The binder covers a largely hydrophobic surface of an ester cyclase from the SAR202 cluster, made up of a proline-rich loop, a neighboring helix, a more polar loop and a methionine-bearing helix near the C terminus.

Target sequence: MSEENKAIARRWNRIFEGQASEADAIIAPNIVYHDAPPGIPAGPEGVKAWAAMFEPLAGMRVEDEFYIAEGDIVIGRFVGKATHSNEFTGVPATGNQISVSGVNIFRISGGKIVEHWVNYDAMGLMQQIGAIPDSG

Starting nanobody: QVQLQESGGGLVQAGGSLRLSCAASGSTFGNFDMGWYRQAPGKQRELVAHSFGRDVTYYADSVKGRFTISRDNAKNTVYLQMNSLKPEDTAVYYCNAVRMNPFGGYDEYWGQGTQVTVSS

Predicted complex (target, then binder):
């Protein structure tokens, strides 16, 4: 159960690497996204839309550092890496390499993700894409 | 401060068309994911259409094939083209703008709404 659930959690990160069809296999229709952008669609289409927001960042890779599972909860620490090669969140491309750590939390039921939380270094992301001196 | 102003609402007969506009001020248009919601009397506000990133759009099932979201960054404006309107589309339509913030969340902004009334 816990190793199966960790395997499902690993596939979440592949969606953000461009494997959007993974969402259809691992996301429950009734998923609750606790930390997603407002206006995100329900179900598997939600994470596909969320991943699309990061499309301007070239070469997105999400490295799985480690996973912890207990019961139906999986916690996974990750590092997201990309290149700021396009305008992103209104900030012109810098060419900077981006490396941002975070933690995903999943509740998994029946082999599908039914709840998702995330915390990540958003300040670090903004600093890295805004290597413009007035950001910090 | 971001401010959103909707326009283009009004009264139209069933089968007709309207184009809603939402003009943004106080920030550049290109740094938001933009969308449209609607609220009929006595009902909860519902998502109608939303754009994400460059190429991803979502439409509620009830409006697919009839409504189209588009944007003109030079005018800082997002549009909702509404065709083949039905009485069930009668609602106040709200523009919505969302962007990532440095604290790991999202800033969300709303327009004041524009009334669309579709008569049978």

Residues are numbered sequentially along each chain, not by an antibody scheme. Every structure and outcome here is a computer prediction, with no laboratory measurement behind it. Each variant is built on, and compared with, the best design so far, called the incumbent. All mutations are in the binder.

Is a variant with Tyr58 to Trp and Tyr106 to Asn predicted to bind better or worse than the starting design? Far worse. In the starting design, Tyr58 in CDR2 rests on the target's Pro41, and Tyr106 in CDR3 lies against its Ala36, Pro37 and Pro38. Aromatic rings suit proline's flat, nonpolar face, which a small polar asparagine would cover poorly. The variant has no reliable pose, however, and either mutation could be responsible.

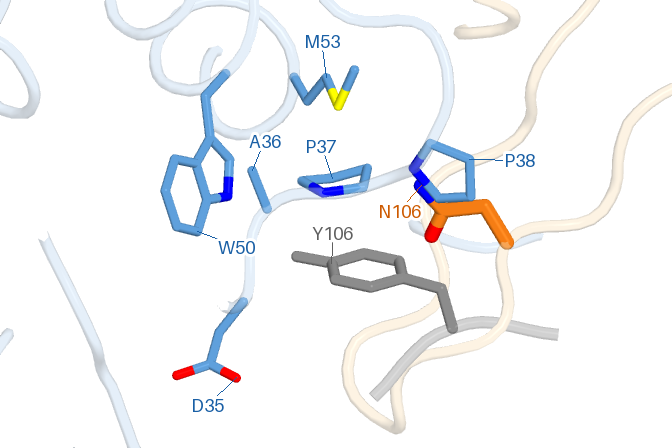
Tyr106 to Asn near the target's Ala36, Pro37 and Pro38, with the old side chain gray, the new one orange and target residues blue. Here and below, any dashes link polar atoms that lie close in one sampled model; some don't hold up in repeat predictions, and the text doesn't count them.

How do Gly30 to Tyr and Gly53 to Asn look for binding? Unremarkable, with predicted binding about unchanged. In CDR1, Tyr30 settles on the target's Gly90, which the glycine only grazed. In CDR2, Asn53 turns a faint touch on the target's Met53 into packing on Met53 and Pro56, plus a hydrogen bond to the Ala52 backbone. These added contacts bring no evident benefit.

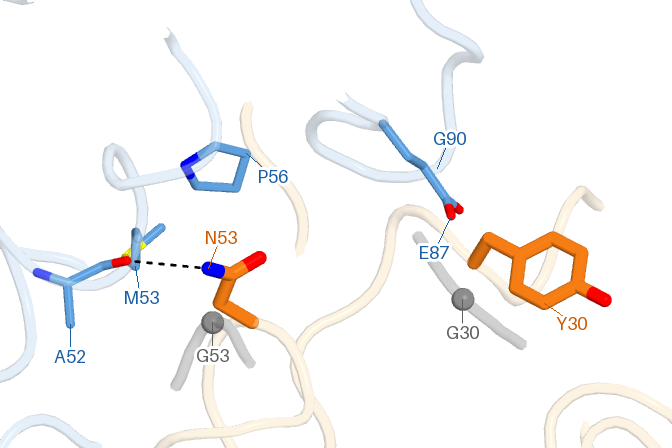
Gly30 to Tyr and Gly53 to Asn, with the target's Ala52, Met53, Pro56 and Gly90.

Are Asn31 to Leu and Pro102 to Leu likely to make the binder stickier? No, it is likely unchanged. Position 31 in CDR1 leaves the target's Thr89 and merely brushes Glu87. Position 102 in CDR3 keeps the target's Met126 but loses its packing and backbone hydrogen bond with Met123. The binder's Tyr106 gains contact with the target's Met53, which may offset the losses.

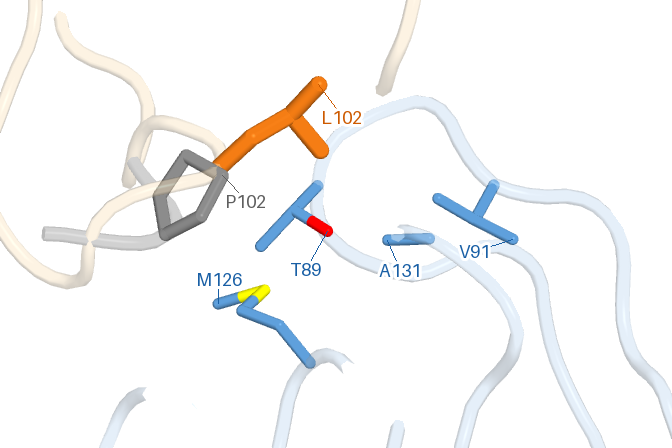
Pro102 to Leu near the target's Met126, with the old binder laid onto the new pose.

Would Gly30 to Ser with Asn31 to Ala bind better or worse? Better, by prediction, and this variant becomes the incumbent. Ser30 hydrogen-bonds to the target's Glu87, where glycine offered no side chain, while Ala31 only skims the Thr89 that asparagine packed against. A hydroxyl is a good partner for a carboxylate, so the new bond is a plausible cause, though the smaller neighbor may also help.

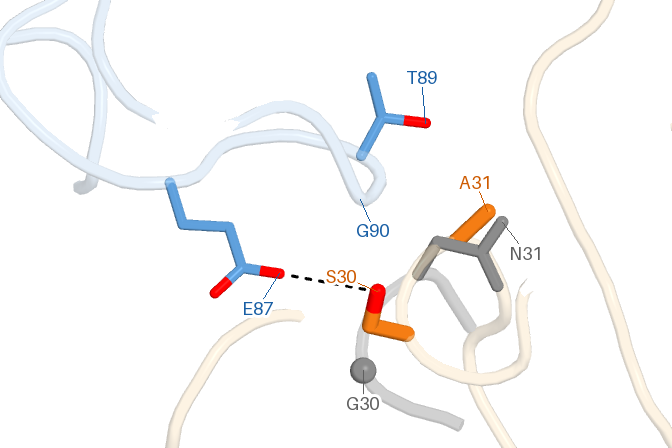
Gly30 to Ser and Asn31 to Ala beside the target's Glu87, Thr89 and Gly90.

What is the outlook for Phe52 to Asn with Tyr58 to Arg? Very poor: predicted binding falls sharply. In the incumbent, Phe52 in CDR2 lies on the target's Gly39, Ile40 and Met53, and Tyr58 on its Pro41 and Ala49. No dependable pose emerges for the variant. Replacing both rings with polar side chains probably leaves this nonpolar patch without a suitable partner.

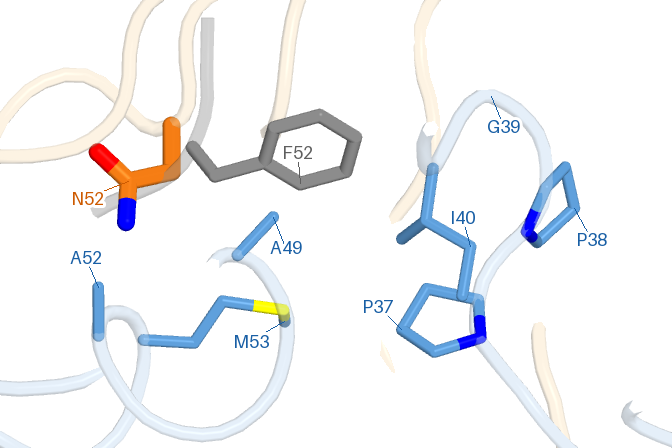
Phe52 to Asn near the target's Gly39, Ile40 and Met53, with the variant laid onto the earlier design's pose.

Should Asp33 to Tyr and Tyr106 to Trp tighten the binder's grip? Yes, a tighter grip is expected, and this is the new incumbent. Asp33 in CDR1 hardly reached the target's Met53, whereas Tyr33 packs on it and hydrogen-bonds to its backbone. Trp106 keeps the target's Ala36, Pro37 and Pro38, extends to Met53 and bonds to the Asp35 backbone. The binder's Arg54 loses the target's Pro56. Broader aromatic cover may explain the gain, but the mutations cannot be credited separately.

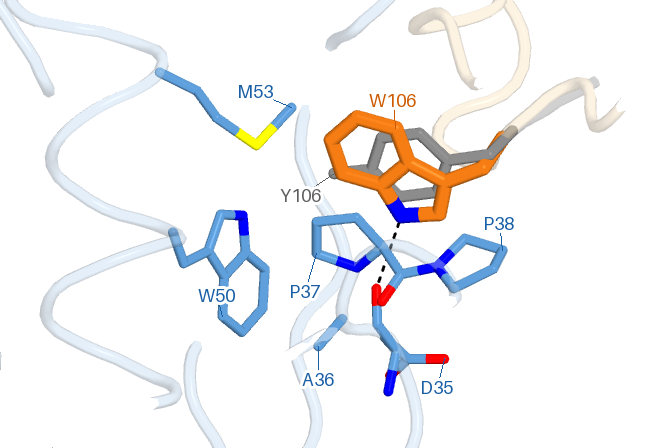
Tyr106 to Trp among the target's Asp35, Ala36, Pro37, Pro38 and Met53.

If I choose Thr28 to Lys and Phe52 to Tyr, do I get better or worse binding? Neither, as it is predicted to be about the same. Lys28 in CDR1 packs on the target's Gly90 and bonds to its backbone, where threonine scarcely touched. Tyr52 trades packing on the target's Gly39 for a hydrogen bond to its backbone and keeps the ring's other contacts. The new bonds may only repay the cost of taking polar groups out of water.

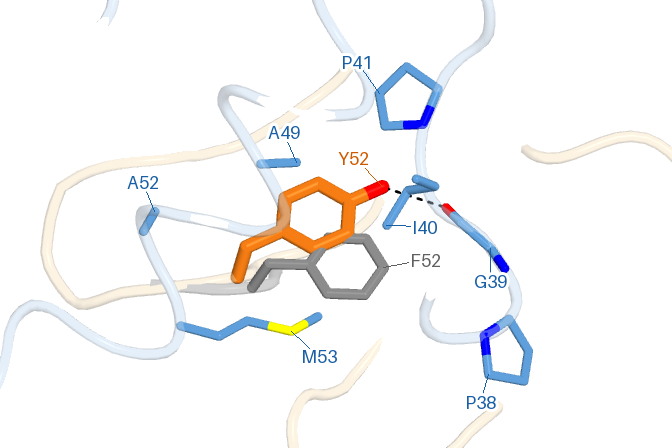
Phe52 to Tyr with the target's Gly39, Ile40, Pro41, Ala49 and Met53.

How does Gly53 to Tyr with Glu108 to Trp fare? Very poorly, with a large drop in predicted binding. Tyr53 reaches the target's Glu55 and Pro56, where glycine just brushed Ala52, and Trp108 in CDR3 sits on the target's Pro38 as glutamate did. The binder's Phe52 slips off the target's Gly39, while Pro102 gains the target's Met126. The extra bulk may disturb the fit, but these contacts do not explain so large a loss.

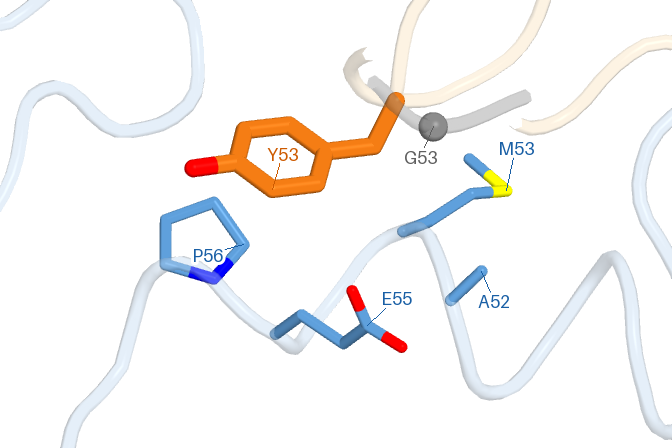
Gly53 to Tyr beside the target's Ala52, Met53, Glu55 and Pro56.

Are Thr28 to Gln and Tyr33 to Phe likely to add stickiness? No, predicted binding holds about level. Gln28 stays as marginal to the target's Gly90 as threonine was. Phe33 still packs on the target's Met53 but has no hydroxyl to bond with its backbone, which suggests that this bond contributes little.

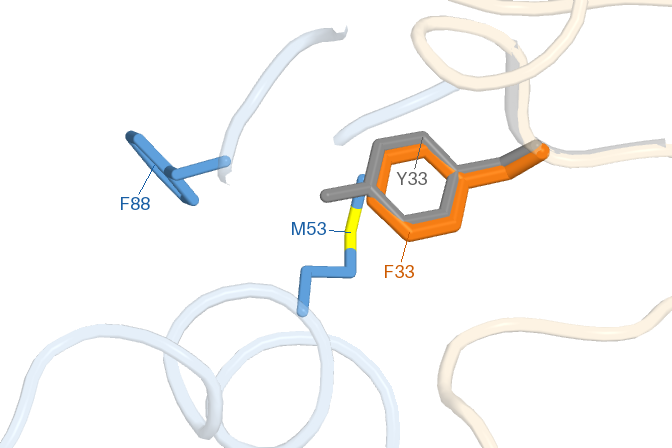
Tyr33 to Phe near the target's Met53 and Phe88.

Is a variant carrying Ser30 to Val and Tyr58 to Ser a better or worse prospect? Worse; predicted binding drops. Val30 packs on the target's Thr89 and Gly90 but cannot hydrogen-bond to Glu87, and Ser58 is too short to cover the target's Pro41. Elsewhere, the binder's Phe32 gains nonpolar contacts, while Trp106 loses the target's Met53 and Met100 loses its Phe88. Both mutations remove an interaction, so either could account for the decline.

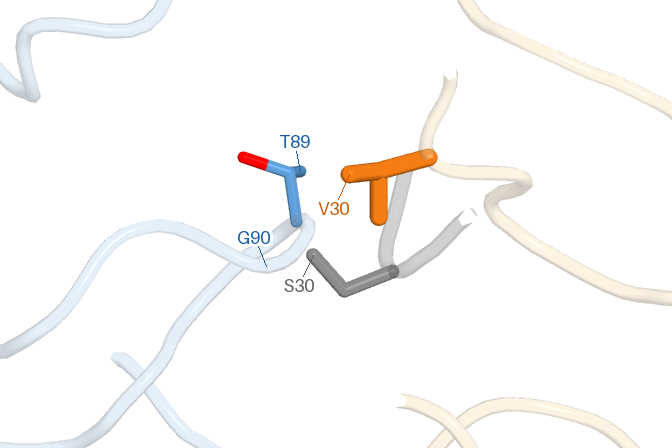
Ser30 to Val by the target's Thr89 and Gly90, with the old binder laid onto the new pose.

How does binding look with Phe52 to Tyr and Tyr58 to Glu? Poor; it deteriorates in the prediction. Tyr52 again bonds to the target's Gly39 backbone, as the binder's His50 now does too, but it loses the target's Met53. Glu58 still touches the target's Pro41, while the binder's Ser30 and Tyr33 lose their hydrogen bonds. Since Tyr52 was tolerated earlier, suspicion falls on Glu58, a charge where a ring once covered proline.

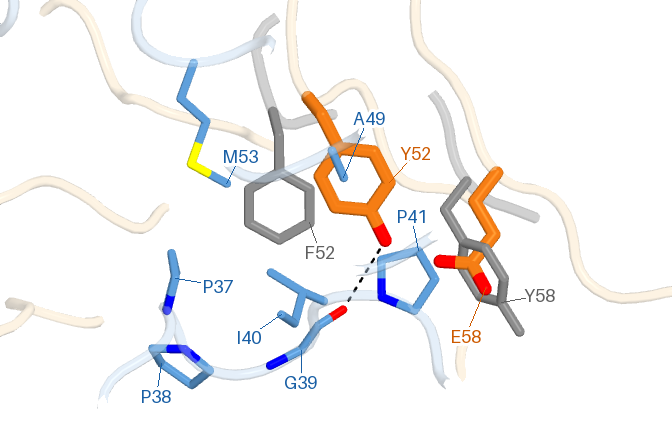
Phe52 to Tyr and Tyr58 to Glu around the target's Gly39, Ile40, Pro41 and Ala49.

Might Pro102 to Ile and Gly104 to Leu make the binder stickier? No, likely less sticky. Ile102 packs on the target's Met123 and Met126 but gives up Ile132 and the backbone bond to Met123. Leu104 presses on the target's Asn119 and Tyr120, where glycine had little contact. Leucine at 102 lost the same bond without evident harm, so crowding at 104 or isoleucine's branching may be straining CDR3.

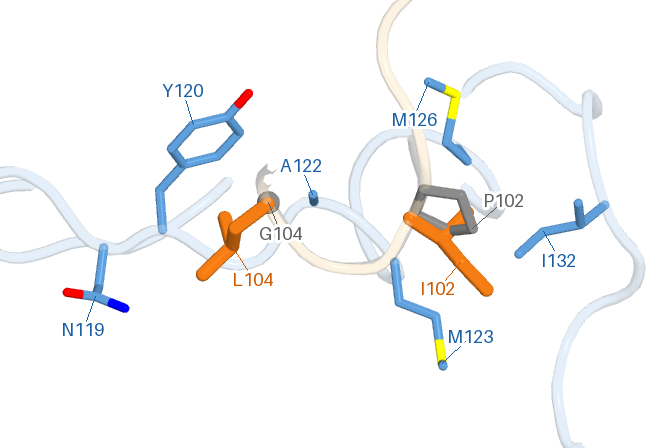
Pro102 to Ile and Gly104 to Leu with the target's Asn119, Tyr120, Met123, Met126 and Ile132.

Would Pro102 to Ala with Trp106 to Tyr be an improvement or a setback? Neither, with computed binding about the same. Ala102 keeps the backbone bond to the target's Met123 and exchanges Ile132 for Met126. Tyr106 still covers the target's Ala36, Pro37 and Pro38, losing Met53 and the Asp35 bond but hydrogen-bonding to Trp50. Either aromatic ring seems able to serve this loop.

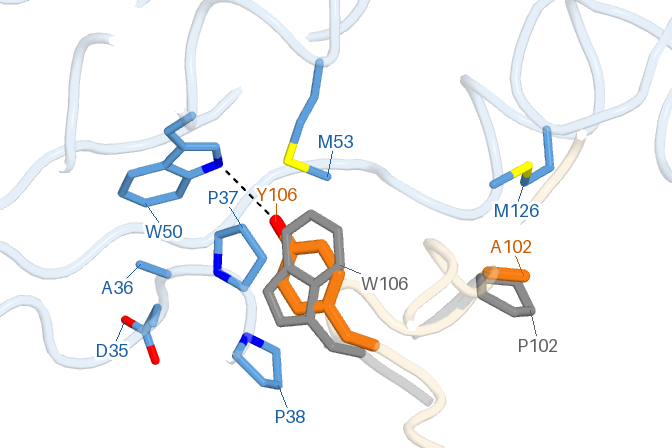
Trp106 to Tyr and Pro102 to Ala with the target's Asp35, Pro37, Pro38, Trp50, Met53 and Met126.

What are the prospects for Ala31 to Phe and Tyr33 to Ser? Poor, as modelled binding weakens. Ala31 sat on the target's Thr89 and Tyr33 on its Met53, and neither replacement keeps a stable contact. The binder's Phe32 takes up both partners, while Met100 loses the target's Phe54 and Phe88, and Trp106 its Met53. A rearranged CDR1 may be unsettling the nonpolar contacts of CDR3.

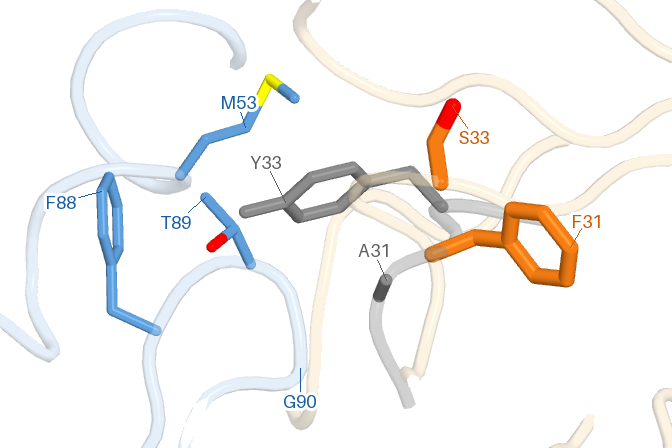
Tyr33 to Ser and Ala31 to Phe near the target's Met53, Phe88 and Thr89.

Is a firmer hold likely from Pro102 to Arg and Gly104 to Ser? No, it is likely unchanged. Arg102 loses the target's Ile132 but retains the packing and backbone bond with Met123, a bond that needs no particular side chain. Ser104 packs on the target's Tyr120 and bonds to its backbone, where glycine barely reached. A small side chain apparently fits here without adding much.

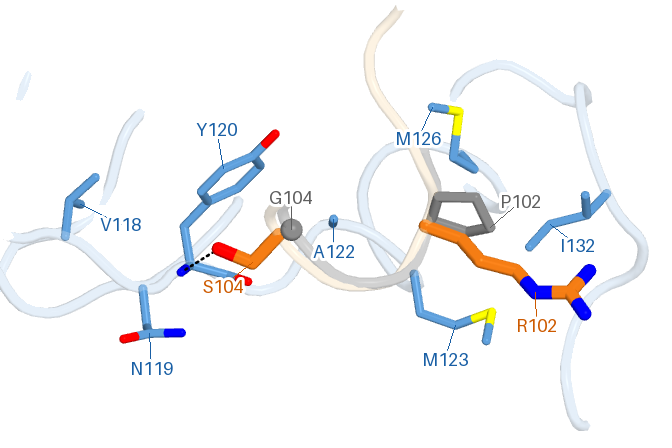
Pro102 to Arg and Gly104 to Ser with the target's Tyr120, Ala122, Met123 and Ile132.

Do Ser30 to Arg and Phe103 to Tyr give better or worse binding? Neither; the prediction hardly moves. Arg30 replaces the hydrogen bond to the target's Glu87 with packing and a salt bridge, so one polar partner seems to stand in for another. Tyr103 in CDR3 only grazes the target's Ala122 and Met123, as phenylalanine did.

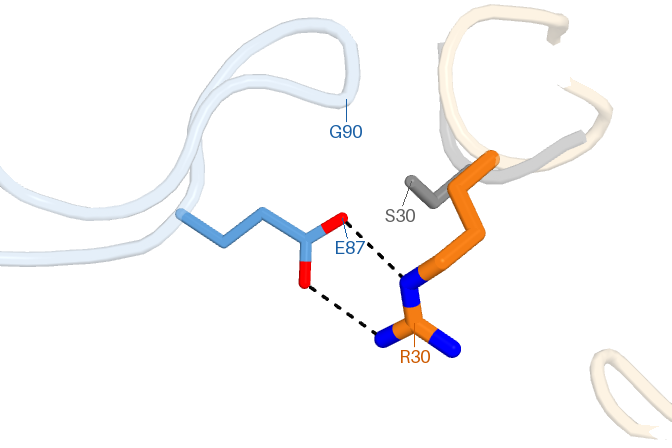
Ser30 to Arg with the target's Glu87 and Gly90.

How do Tyr33 to Asp and Phe52 to Tyr look for binding? Promising: predicted binding improves, and the variant becomes the incumbent. The restored Asp33 nearly lets go of the target's Met53. Tyr52 bonds to the target's Gly39 backbone and shifts from Ile40 and Pro41 toward Ala52, keeping Ala49 and Met53. The binder's Arg54 gains a salt bridge to the target's Glu55 and a hydrogen bond to Asn86, and its framework Leu47 meets the target's Pro41. Pro102 and Trp106 lose their bonds to the target's backbone. Tyr52 brought no gain in earlier pairings, so the benefit may come from Asp33 or from the pair reseating the binder.

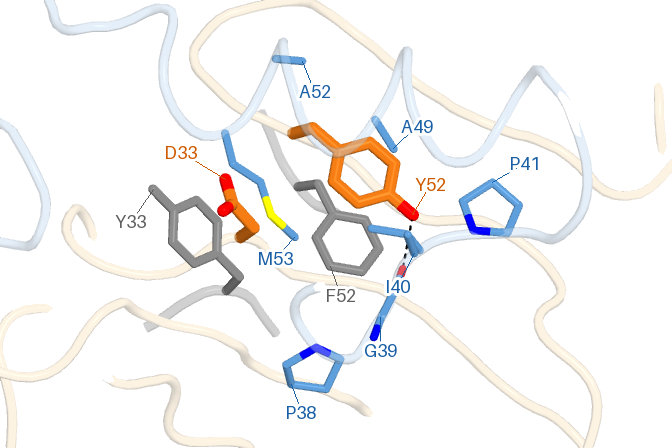
Phe52 to Tyr and Tyr33 to Asp with the target's Gly39, Ala49, Ala52 and Met53.

That variant is the best overall and is predicted to bind far better than the start, with a confidently modelled interface. It carries Gly30 to Ser, Asn31 to Ala, Phe52 to Tyr and Tyr106 to Trp, with position 33 back at aspartate.

Final sequence: QVQLQESGGGLVQAGGSLRLSCAASGSTFSAFDMGWYRQAPGKQRELVAHSYGRDVTYYADSVKGRFTISRDNAKNTVYLQMNSLKPEDTAVYYCNAVRMNPFGGWDEYWGQGTQVTVSS

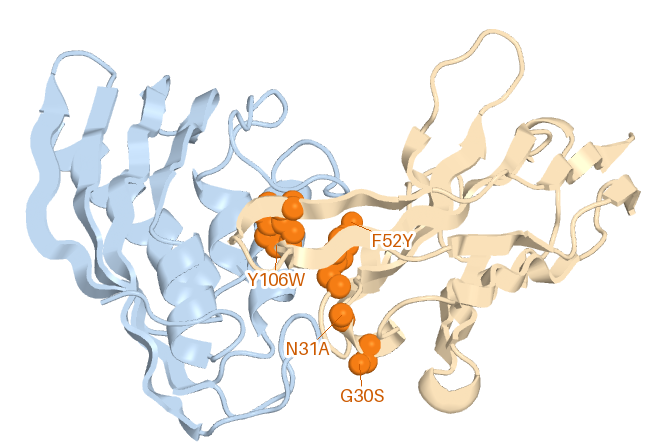
The final complex, with the target pale blue, the binder pale orange and side chains that differ from the start as orange spheres.

What does this target want from a binder? The predictions favor aromatic rings over its proline-rich loop and the adjacent helix: tryptophan or tyrosine at binder position 106 on Pro37 and Pro38, tyrosine or phenylalanine at 52 near Gly39, Ala49 and Met53, and tyrosine at 58 on Pro41. In the final model, the binder's Met100 adds nonpolar contact with the target's Phe54, Phe88 and Met126. Polar partners suit the rest, with serine or arginine at binder position 30 for the target's Glu87, and Arg54 for its Glu55 and Asn86. Binder position 102 accepts varied side chains, and 33 does not need a ring.

The predictions argue against replacing Tyr58, since every variant that does so loses ground, and against asparagine at 52 or 106. Bulky residues at 53, 104 or 108, and phenylalanine at 31, also call for caution. Because the mutations come in pairs, each of these warnings is an inference.